# A helical minibinder against a Nocardia DUF6841 protein

The starting design is a 63-residue minibinder that lays two helices against a DUF6841 domain-containing protein from Nocardia terpenica. All structures and outcomes here are computed predictions, not measurements.

Target sequence: MVNKTMAKPGVRGKVDIGPTIPRFVSIADEVSDWYTRYSQVFIDEVTCAEPNPESLLDYYAIPMWMVTPARTLVADEPQKMFDVINEEFRRMLATGYASAHDEDRVVRVLDERSVIIEATWVRYDRAGEEIERNRSQSTVVRTDKGWRIAIMSNVELD

Starting binder: MSEKVKRKMKRAKAMLDLVIELIENADDDDDDFFIEQLLYYFKKYLKRNLSPSDQIIFFAMLQ

Here is the predicted structure of the unmutated complex.
């Protein structure tokens, strides 16, 4: 990283590191920084001329559990994870998606190898008009290859 | 109808067209997940972005 403060200052909200044991503060910061990198890769990929889920595969565990109000899907191999990401890209592009940022991020360290991140994603079209807002909760786990999202679920907004 | 409402209806139509495409190409349980997920976001979009009367107009215009 060339400059740790080069993240978008104008969109940077307060990160709420939830109740945590003092020795976990560095883990919370590490995973929060990791999540920012993941989010930027996701945004850059979905908005490029030919989006390719391949660049995002290293951010997810295999198996990865997606839980929605209607159904649970388990991506238990790389090709299935690829397909999950691709369908998310198709959905976002169908709405005219052009940019996004997260807000109200909460980071909760469960232990040295498990972290819960919850954030609200706000998505905009080319005219700057908000097109959707969705809050998600991710369980992020430490693996031999780094941090990976293992569970993702929706959080209902008021 | 205002231009803002027209844009919202066009976006809703694009989401619905994608739902229909997924249903027409559905093969297995994973496709069901994708269809249900897109329907969830489509319904959420309608509720957040179109008044009840505009939702009625939207569905009437699909005929």
């Amino acid at each position: 990283m060339v400059n740790k403060t080069m993240a978008k200052p104008g969109v940077r909200g307060k990160v709420d590191i939830g109740p945590t044991i003092p020795r976990f503060v560095s883990i919370a910061d590490e995973v929060s920084d990791w999540y920012t990198r993941y989010s930027q890769v996701f945004i850059d990929e979905v908005t490029c001329a030919e989006p390719n889920p391949e660049s995002l595969l290293d951010y997810y565990a295999i198996p990865m559990w997606m839980v929605t109000p209607a159904r649970t899907l388990v991506a238990d191999e790389p090709q299935k994870m690829f397909d999950v990401i691709n369908e998310e890209f198709r959905r976002m592009l169908a709405t005219g998606y052009a940019s996004a940022h997260d807000e109200d991020r909460v980071v909760r360290v469960l232990d040295e190898r498990s972290v819960i991140i919850e954030a609200t994603w706000v998505r905009y079209d080319r005219a700057g008009e908000e097109i959707e807002r969705n809050r998600s909760q991710s369980t992020v786990v430490r693996t031999d290859k780094g941090w990976r999202i293992a569970i993702m679920s929706n959080v209902e907004l008021d | 109808m205002s231009e803002k409402v027209k844009r919202k209806m066009k976006r809703a139509k694009a989401m619905l067209d994608l739902v229909i495409e997924l249903i027409e190409n559905a093969d297995d349980d994973d496709d069901d997940f994708f269809i249900e997920q897109l329907l969830y976001y489509f319904k959420k979009y309608l509720k957040r972005n179109l008044s009840p009367s505009d939702q009625i107009i939207f569905f009437a215009m699909l005929q």

Binder helix 1 runs past target R90 and T95, with salt bridges from E21 to R90 and from R11 to D125. Helix 2 sets F33 on the target strands around M66, T68 and L73, and F34 between L73 and the helix bearing V84 and E87. Every substitution is in the binder, and residues numbered 66 or higher belong to the target.

## Helix 2 and the L73–V84 patch

The first variant combines A14→S, E36→D and Y41→F. A14 grazes target A94, E36 forms a salt bridge with R71, and Y41 rests on R91. Versus the starting design, it is predicted to bind far worse. No reliable pose emerges, so contacts cannot explain the loss.

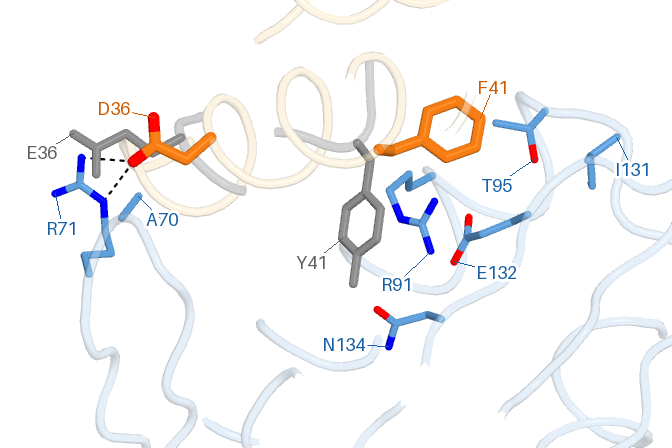
Y41→F and E36→D near target R71 and R91, with old side chains gray, new ones orange and target residues blue. Each close-up shows one of several predicted models, with close polar atoms joined by dashes; some don't hold up in repeat predictions, and the text doesn't count them.

Next come F34→Y, where the ring lies on target L73, V84 and E87, and L38→N, against R91. With both in place, the binder is predicted to outperform the start by a wide margin, and this becomes the working design. Both positions keep their partners. Added polarity probably suits the charged E87 and R91, though either substitution could be responsible.

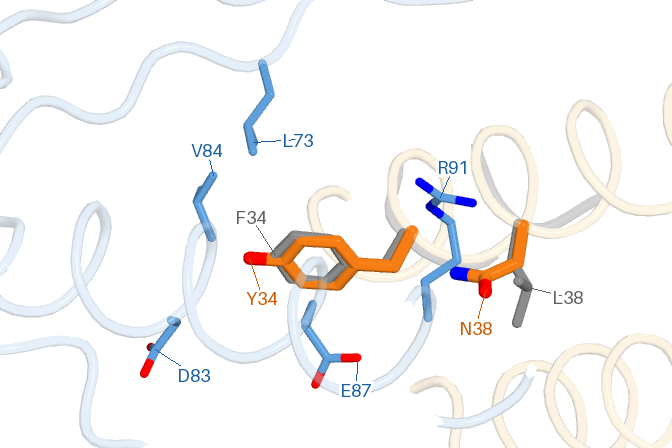
F34→Y and L38→N with target L73, V84, E87 and R91.

L18→P, Y34→F and K44→I alter a contact with target R90, that same ring, and a hydrogen bond to the R133 backbone. Grafting them onto the working design greatly loosens its predicted grip. F34 packs as before, but P18 leaves R90, I44 loses the hydrogen bond, and the E21 salt bridge goes. Proline plausibly distorts helix 1.

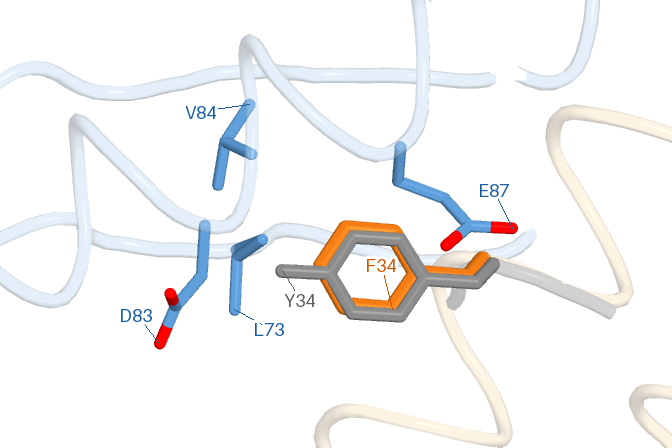
Y34→F with target L73, V84 and E87.

L22→M changes a residue skimming target E87 and R90, while Y34→T removes the ring and E36→A trims a side chain lying on A70 and R71. Predicted affinity drops sharply. M22 stays peripheral, T34 keeps only E87, and A36 hardly reaches A70. The smaller side chains probably leave too much surface uncovered.

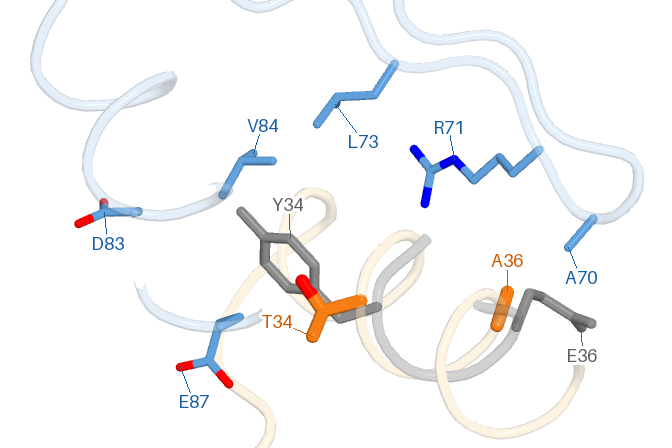
Y34→T and E36→A with target A70, R71, L73, V84 and E87.

## The T95 region and the charged rim

R11→L is paired with L22→I. R11 packs on target T95 and I131, hydrogen-bonds to the T95 backbone and pairs with D125, whereas L22 is marginal. The calculations indicate that the pair strongly disfavors complex formation. I22 touches as lightly as before, and L11 keeps only its packing on T95, so lost polar contacts at 11 are the likelier cause.

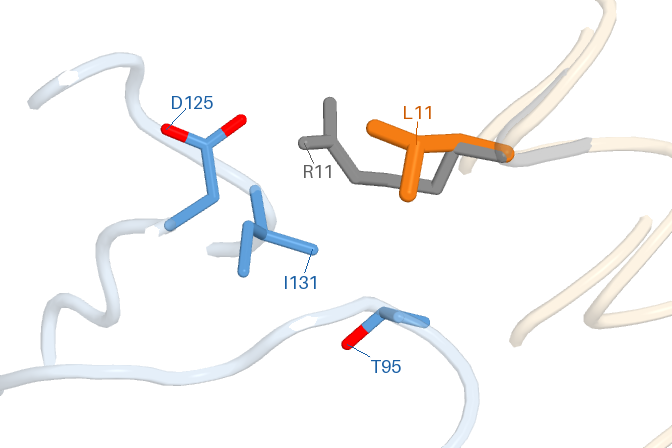
R11→L with target T95, D125 and I131.

E21→Y and D30→S replace the acids paired with target R90 and K80, and Y45→M replaces a ring on I131. This variant is predicted to bind worse than the working design. Both salt bridges vanish and M45 finds no lasting partner. The target's basic residues probably favor acids opposite them.

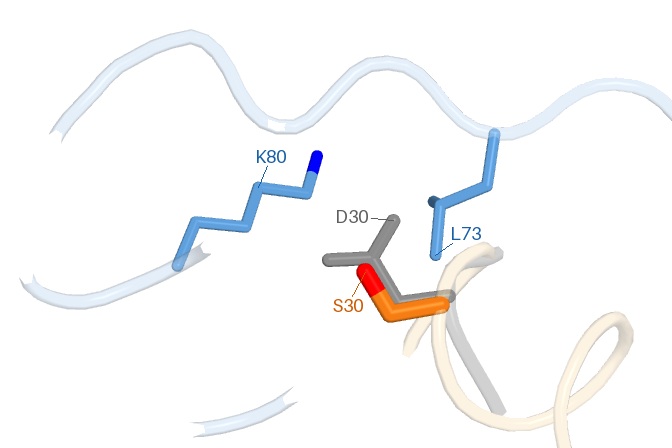
D30→S with target L73 and K80.

E36→D returns, now with Y45→F and N49→H. E36 lies on target A70 and R71, Y45 on I131, and N49 only brushes E130 and I131. With these in place, the binder is predicted to outperform the working design, and it takes over that role. D36 forms a salt bridge with R71, and H49 packs on I131 and hydrogen-bonds to its backbone, while F45 touches only lightly. Either new polar contact could explain the gain.

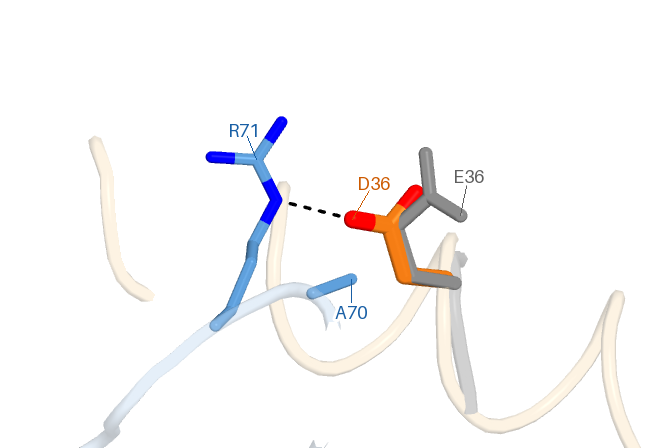
E36→D with target A70 and R71.

R11→I, D32→Y and N38→H change residues on target T95, G96 and D125, on R71, and on R91, respectively. Adding them loosens the predicted grip. Y32 stays on R71 and H38 also reaches E87, but I11 retains only T95. As with leucine, a nonpolar side chain at 11 seems a poor fit beside D125.

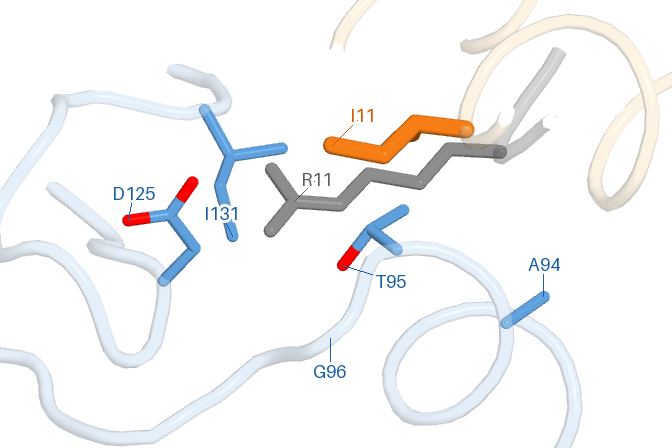
R11→I with target T95, G96 and D125.

E21→H and R48→K alter the salt bridges to target R90 and E130. With them comes Y34→R, at a ring that now also hydrogen-bonds to the V84 backbone. Predicted affinity goes down. K48 preserves its salt bridge, but H21 disengages and R34 merely brushes D83 and E87. Arginine seems a poor substitute for a ring on the hydrophobic L73 and V84.

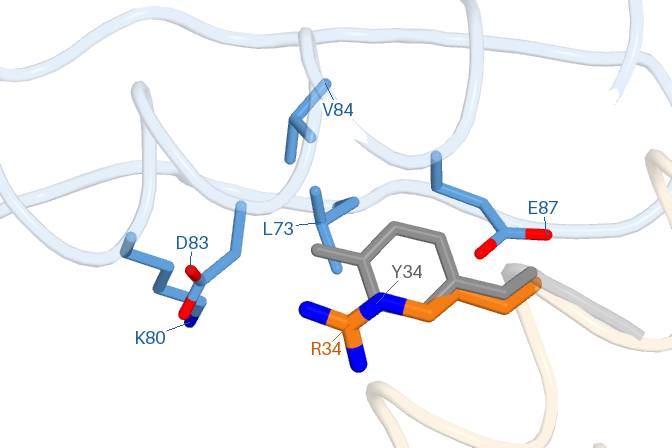
Y34→R with target L73, D83, V84 and E87.

R11→S shortens the residue spanning target T95, G96 and D125, and M15→Q changes one on A94 and T95. In the calculations the pair is about neutral toward complex formation, and it is not kept. Q15 packs as methionine did, S11 hydrogen-bonds to the T95 backbone, and binder K8 picks up D125. These contacts may compensate for the arginine.

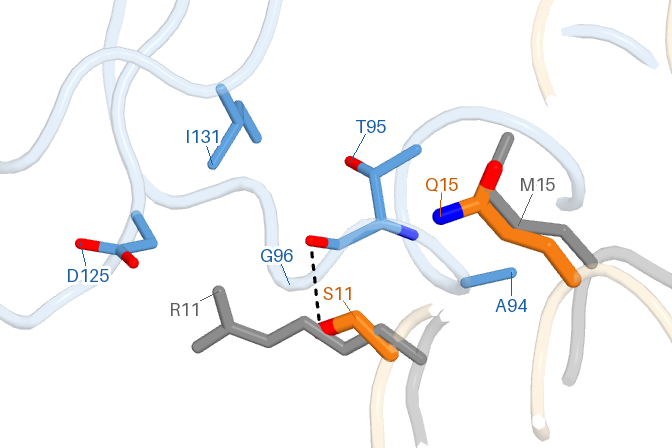
R11→S and M15→Q with target A94, T95 and D125.

The same positions take R11→K and M15→L, along with N38→T against target R91. The variant is predicted to bind about as well as the working design, which stays. K11 keeps the D125 salt bridge, L15 holds T95 but not A94, and T38 scarcely meets R91. Lysine appears able to do arginine's job here.

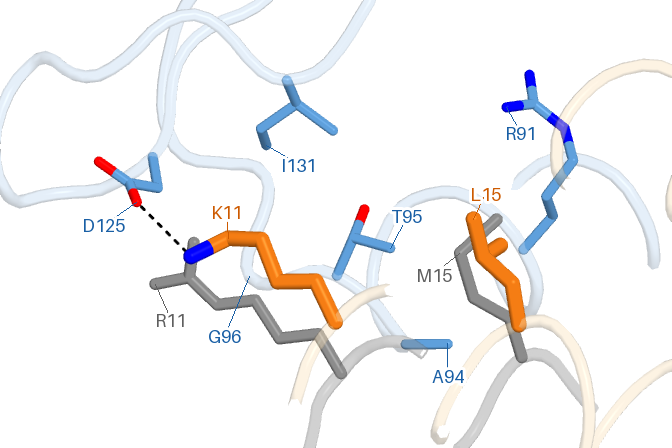
R11→K and M15→L with target A94, T95 and D125.

## The target helix from K80 to A94

L18→S and E21→Q change the residues that pack on and pair with target R90, while D30→K reverses the charge facing K80. So altered, the binder is predicted to underperform the working design badly. S18 hydrogen-bonds to R90 and K30 pairs with D83, but Q21 loses contact, and A14 and M15 slip off A94. The new polar contacts probably cannot repay that loosening of helix 1.

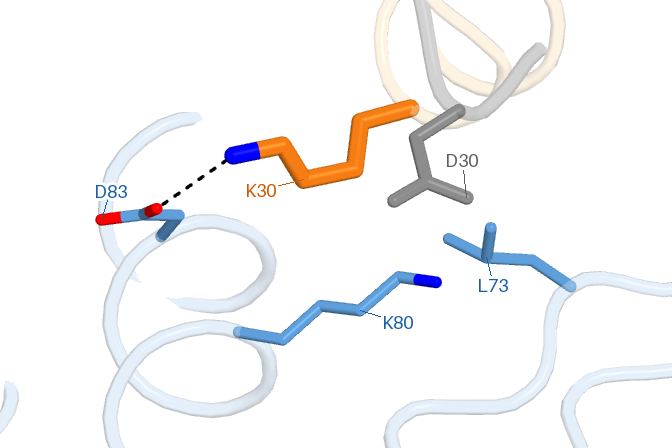
D30→K with target L73, K80 and D83.

Y34→D, R48→T and H49→M replace the ring on target L73 and V84, the salt bridge to E130, and the hydrogen bond to I131. Together they greatly weaken the predicted grip, leaving no dependable pose to read. An aspartate close to target D83 and E87 may be repelled, but that is conjecture.

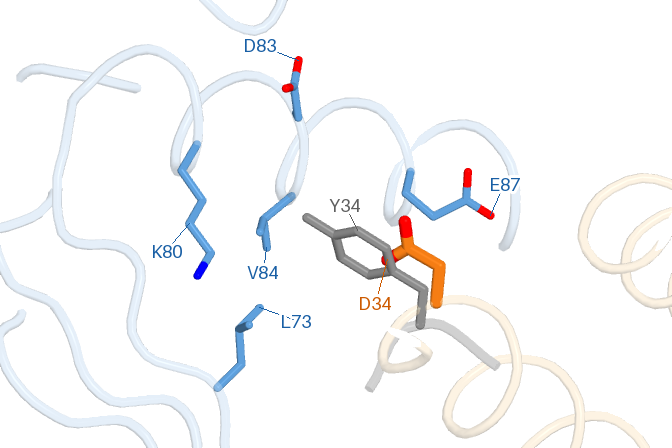
Y34→D with target L73, D83, V84 and E87.

Y41→F, on target R91 and E132, is now paired with R48→K, opposite E130. Predicted affinity stays about the same, and neither is carried forward. F41 keeps its partners and adds N134, and K48 keeps the salt bridge, so the hydroxyl at 41 looks dispensable. With E36→D also tolerated, suspicion for the first variant's loss falls on A14→S, although the backgrounds differ.

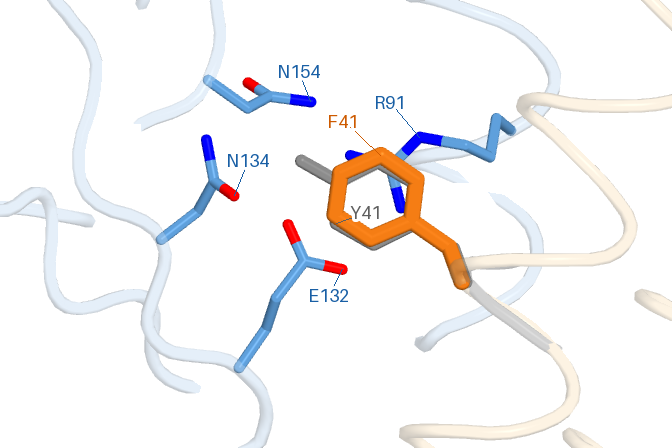
Y41→F with target R91, E132 and N134.

A14→V, L18→Y and N38→L change the residues on target A94, R90 and R91. The calculations have this set strongly disfavoring the complex. V14 and L38 keep their partners and Y18 adds hydrogen bonds to E87 and R90, yet M15 leaves A94 and Y34 leaves L73. Extra bulk may shift the helices, though the contacts do not account well for so large a loss.

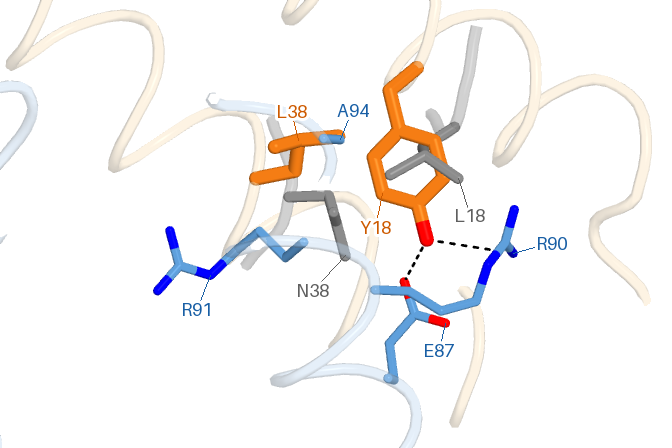
L18→Y and N38→L with target E87, R90, R91 and A94.

## The D125 loop and the middle of helix 2

R11→A truncates the partner of target D125, Y34→M removes the ring from L73 and V84, and Y40→W enlarges a residue just grazing E156. Versus the working design, predicted binding is far worse. A11 only packs on T95, M34 misses L73 and the V84 hydrogen bond, and W40 remains peripheral. Lost polarity at 11 and the missing ring could both contribute.

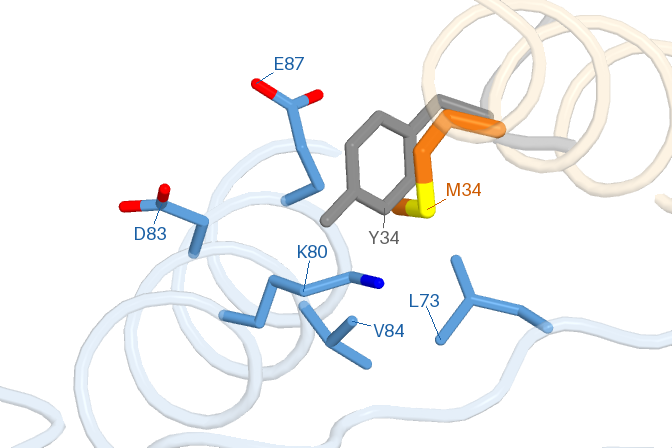
Y34→M with target L73, V84 and E87.

K8→M removes a salt bridge to target E129, R11→S again shortens the partner of D125, and Q37→N changes a residue skimming T68. This binder is predicted to outperform the working design and replaces it. S11 hydrogen-bonds to the T95 backbone, binder R7 takes over D125, and K4 settles on E129, while M8 and N37 touch only lightly. Serine was part of a neutral variant earlier, so the gain may depend on its companions.

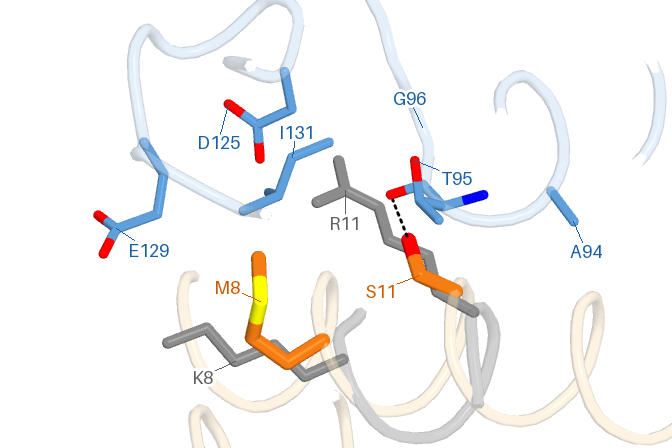
R11→S and K8→M with target T95, D125, E129 and I131.

M8→H and N37→F alter those light contacts, near target I131 and T68, and N38→Q lengthens the residue on R91. Grafting them on loosens the predicted grip. H8 stays marginal, F37 packs on E88 and R91, and Q38 switches to hydrogen bonds with E87, while Y41 loses E132. The contacts offer no clear explanation.

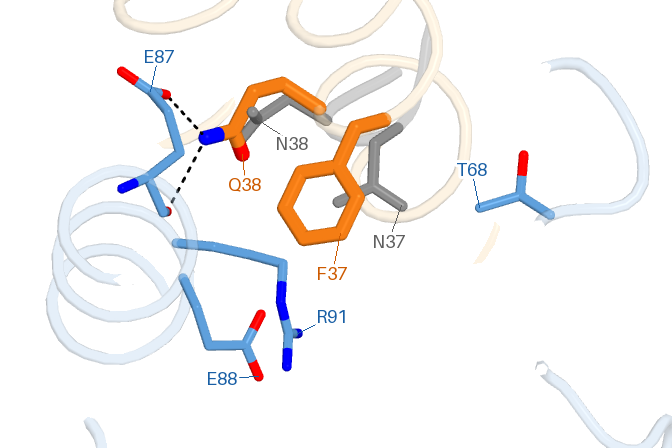
N37→F and N38→Q with target E87, E88 and R91.

## The interface as a whole

The best design carries K8→M, R11→S, F34→Y, E36→D, Q37→N, L38→N, Y45→F and N49→H. It is predicted to bind far better than the start, with a confidently modelled interface.

Final binder: MSEKVKRMMKSAKAMLDLVIELIENADDDDDDFYIDNNLYYFKKFLKRHLSPSDQIIFFAMLQ

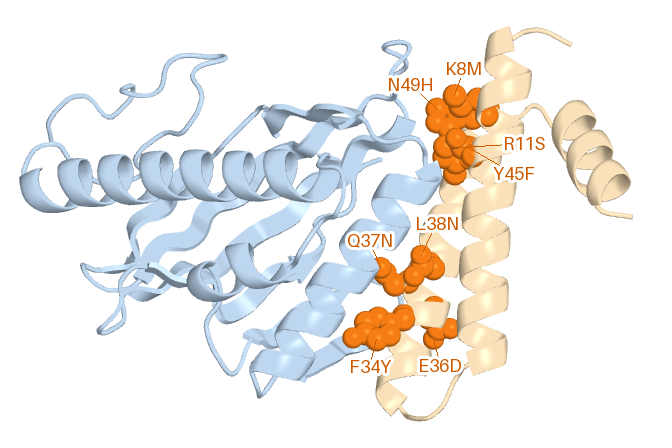
The final complex, with the target pale blue, the binder pale orange and side chains that differ from the start as orange spheres.

The predictions favor an aromatic center on helix 2. F33, never varied, covers the target strands, and tyrosine at 34 sits against V84 and E87. Every variant lacking a ring at 34 fares worse, though each carries other substitutions. Position 41 accepts either tyrosine or phenylalanine, and 38 seems to prefer a small polar residue against R91, asparagine or threonine.

Around that center, the predictions favor complementary charge: acids at binder 21, 30 and 36 for target R90, K80 and R71, and bases at 4, 7 and 48 for E129, D125 and E130. Hydrogen bonds from K44 and H49 to the target backbone at R133 and I131 complete that edge.

On helix 1, position 11 appears to need a polar side chain, either a base that reaches D125 or a serine that bonds to the T95 backbone. Alanine at 14 and leucine at 18 look best left alone, while 15 is more forgiving. The modelled results argue against a nonpolar residue at 11, proline within helix 1, and giving up the acids that face R90 and K80.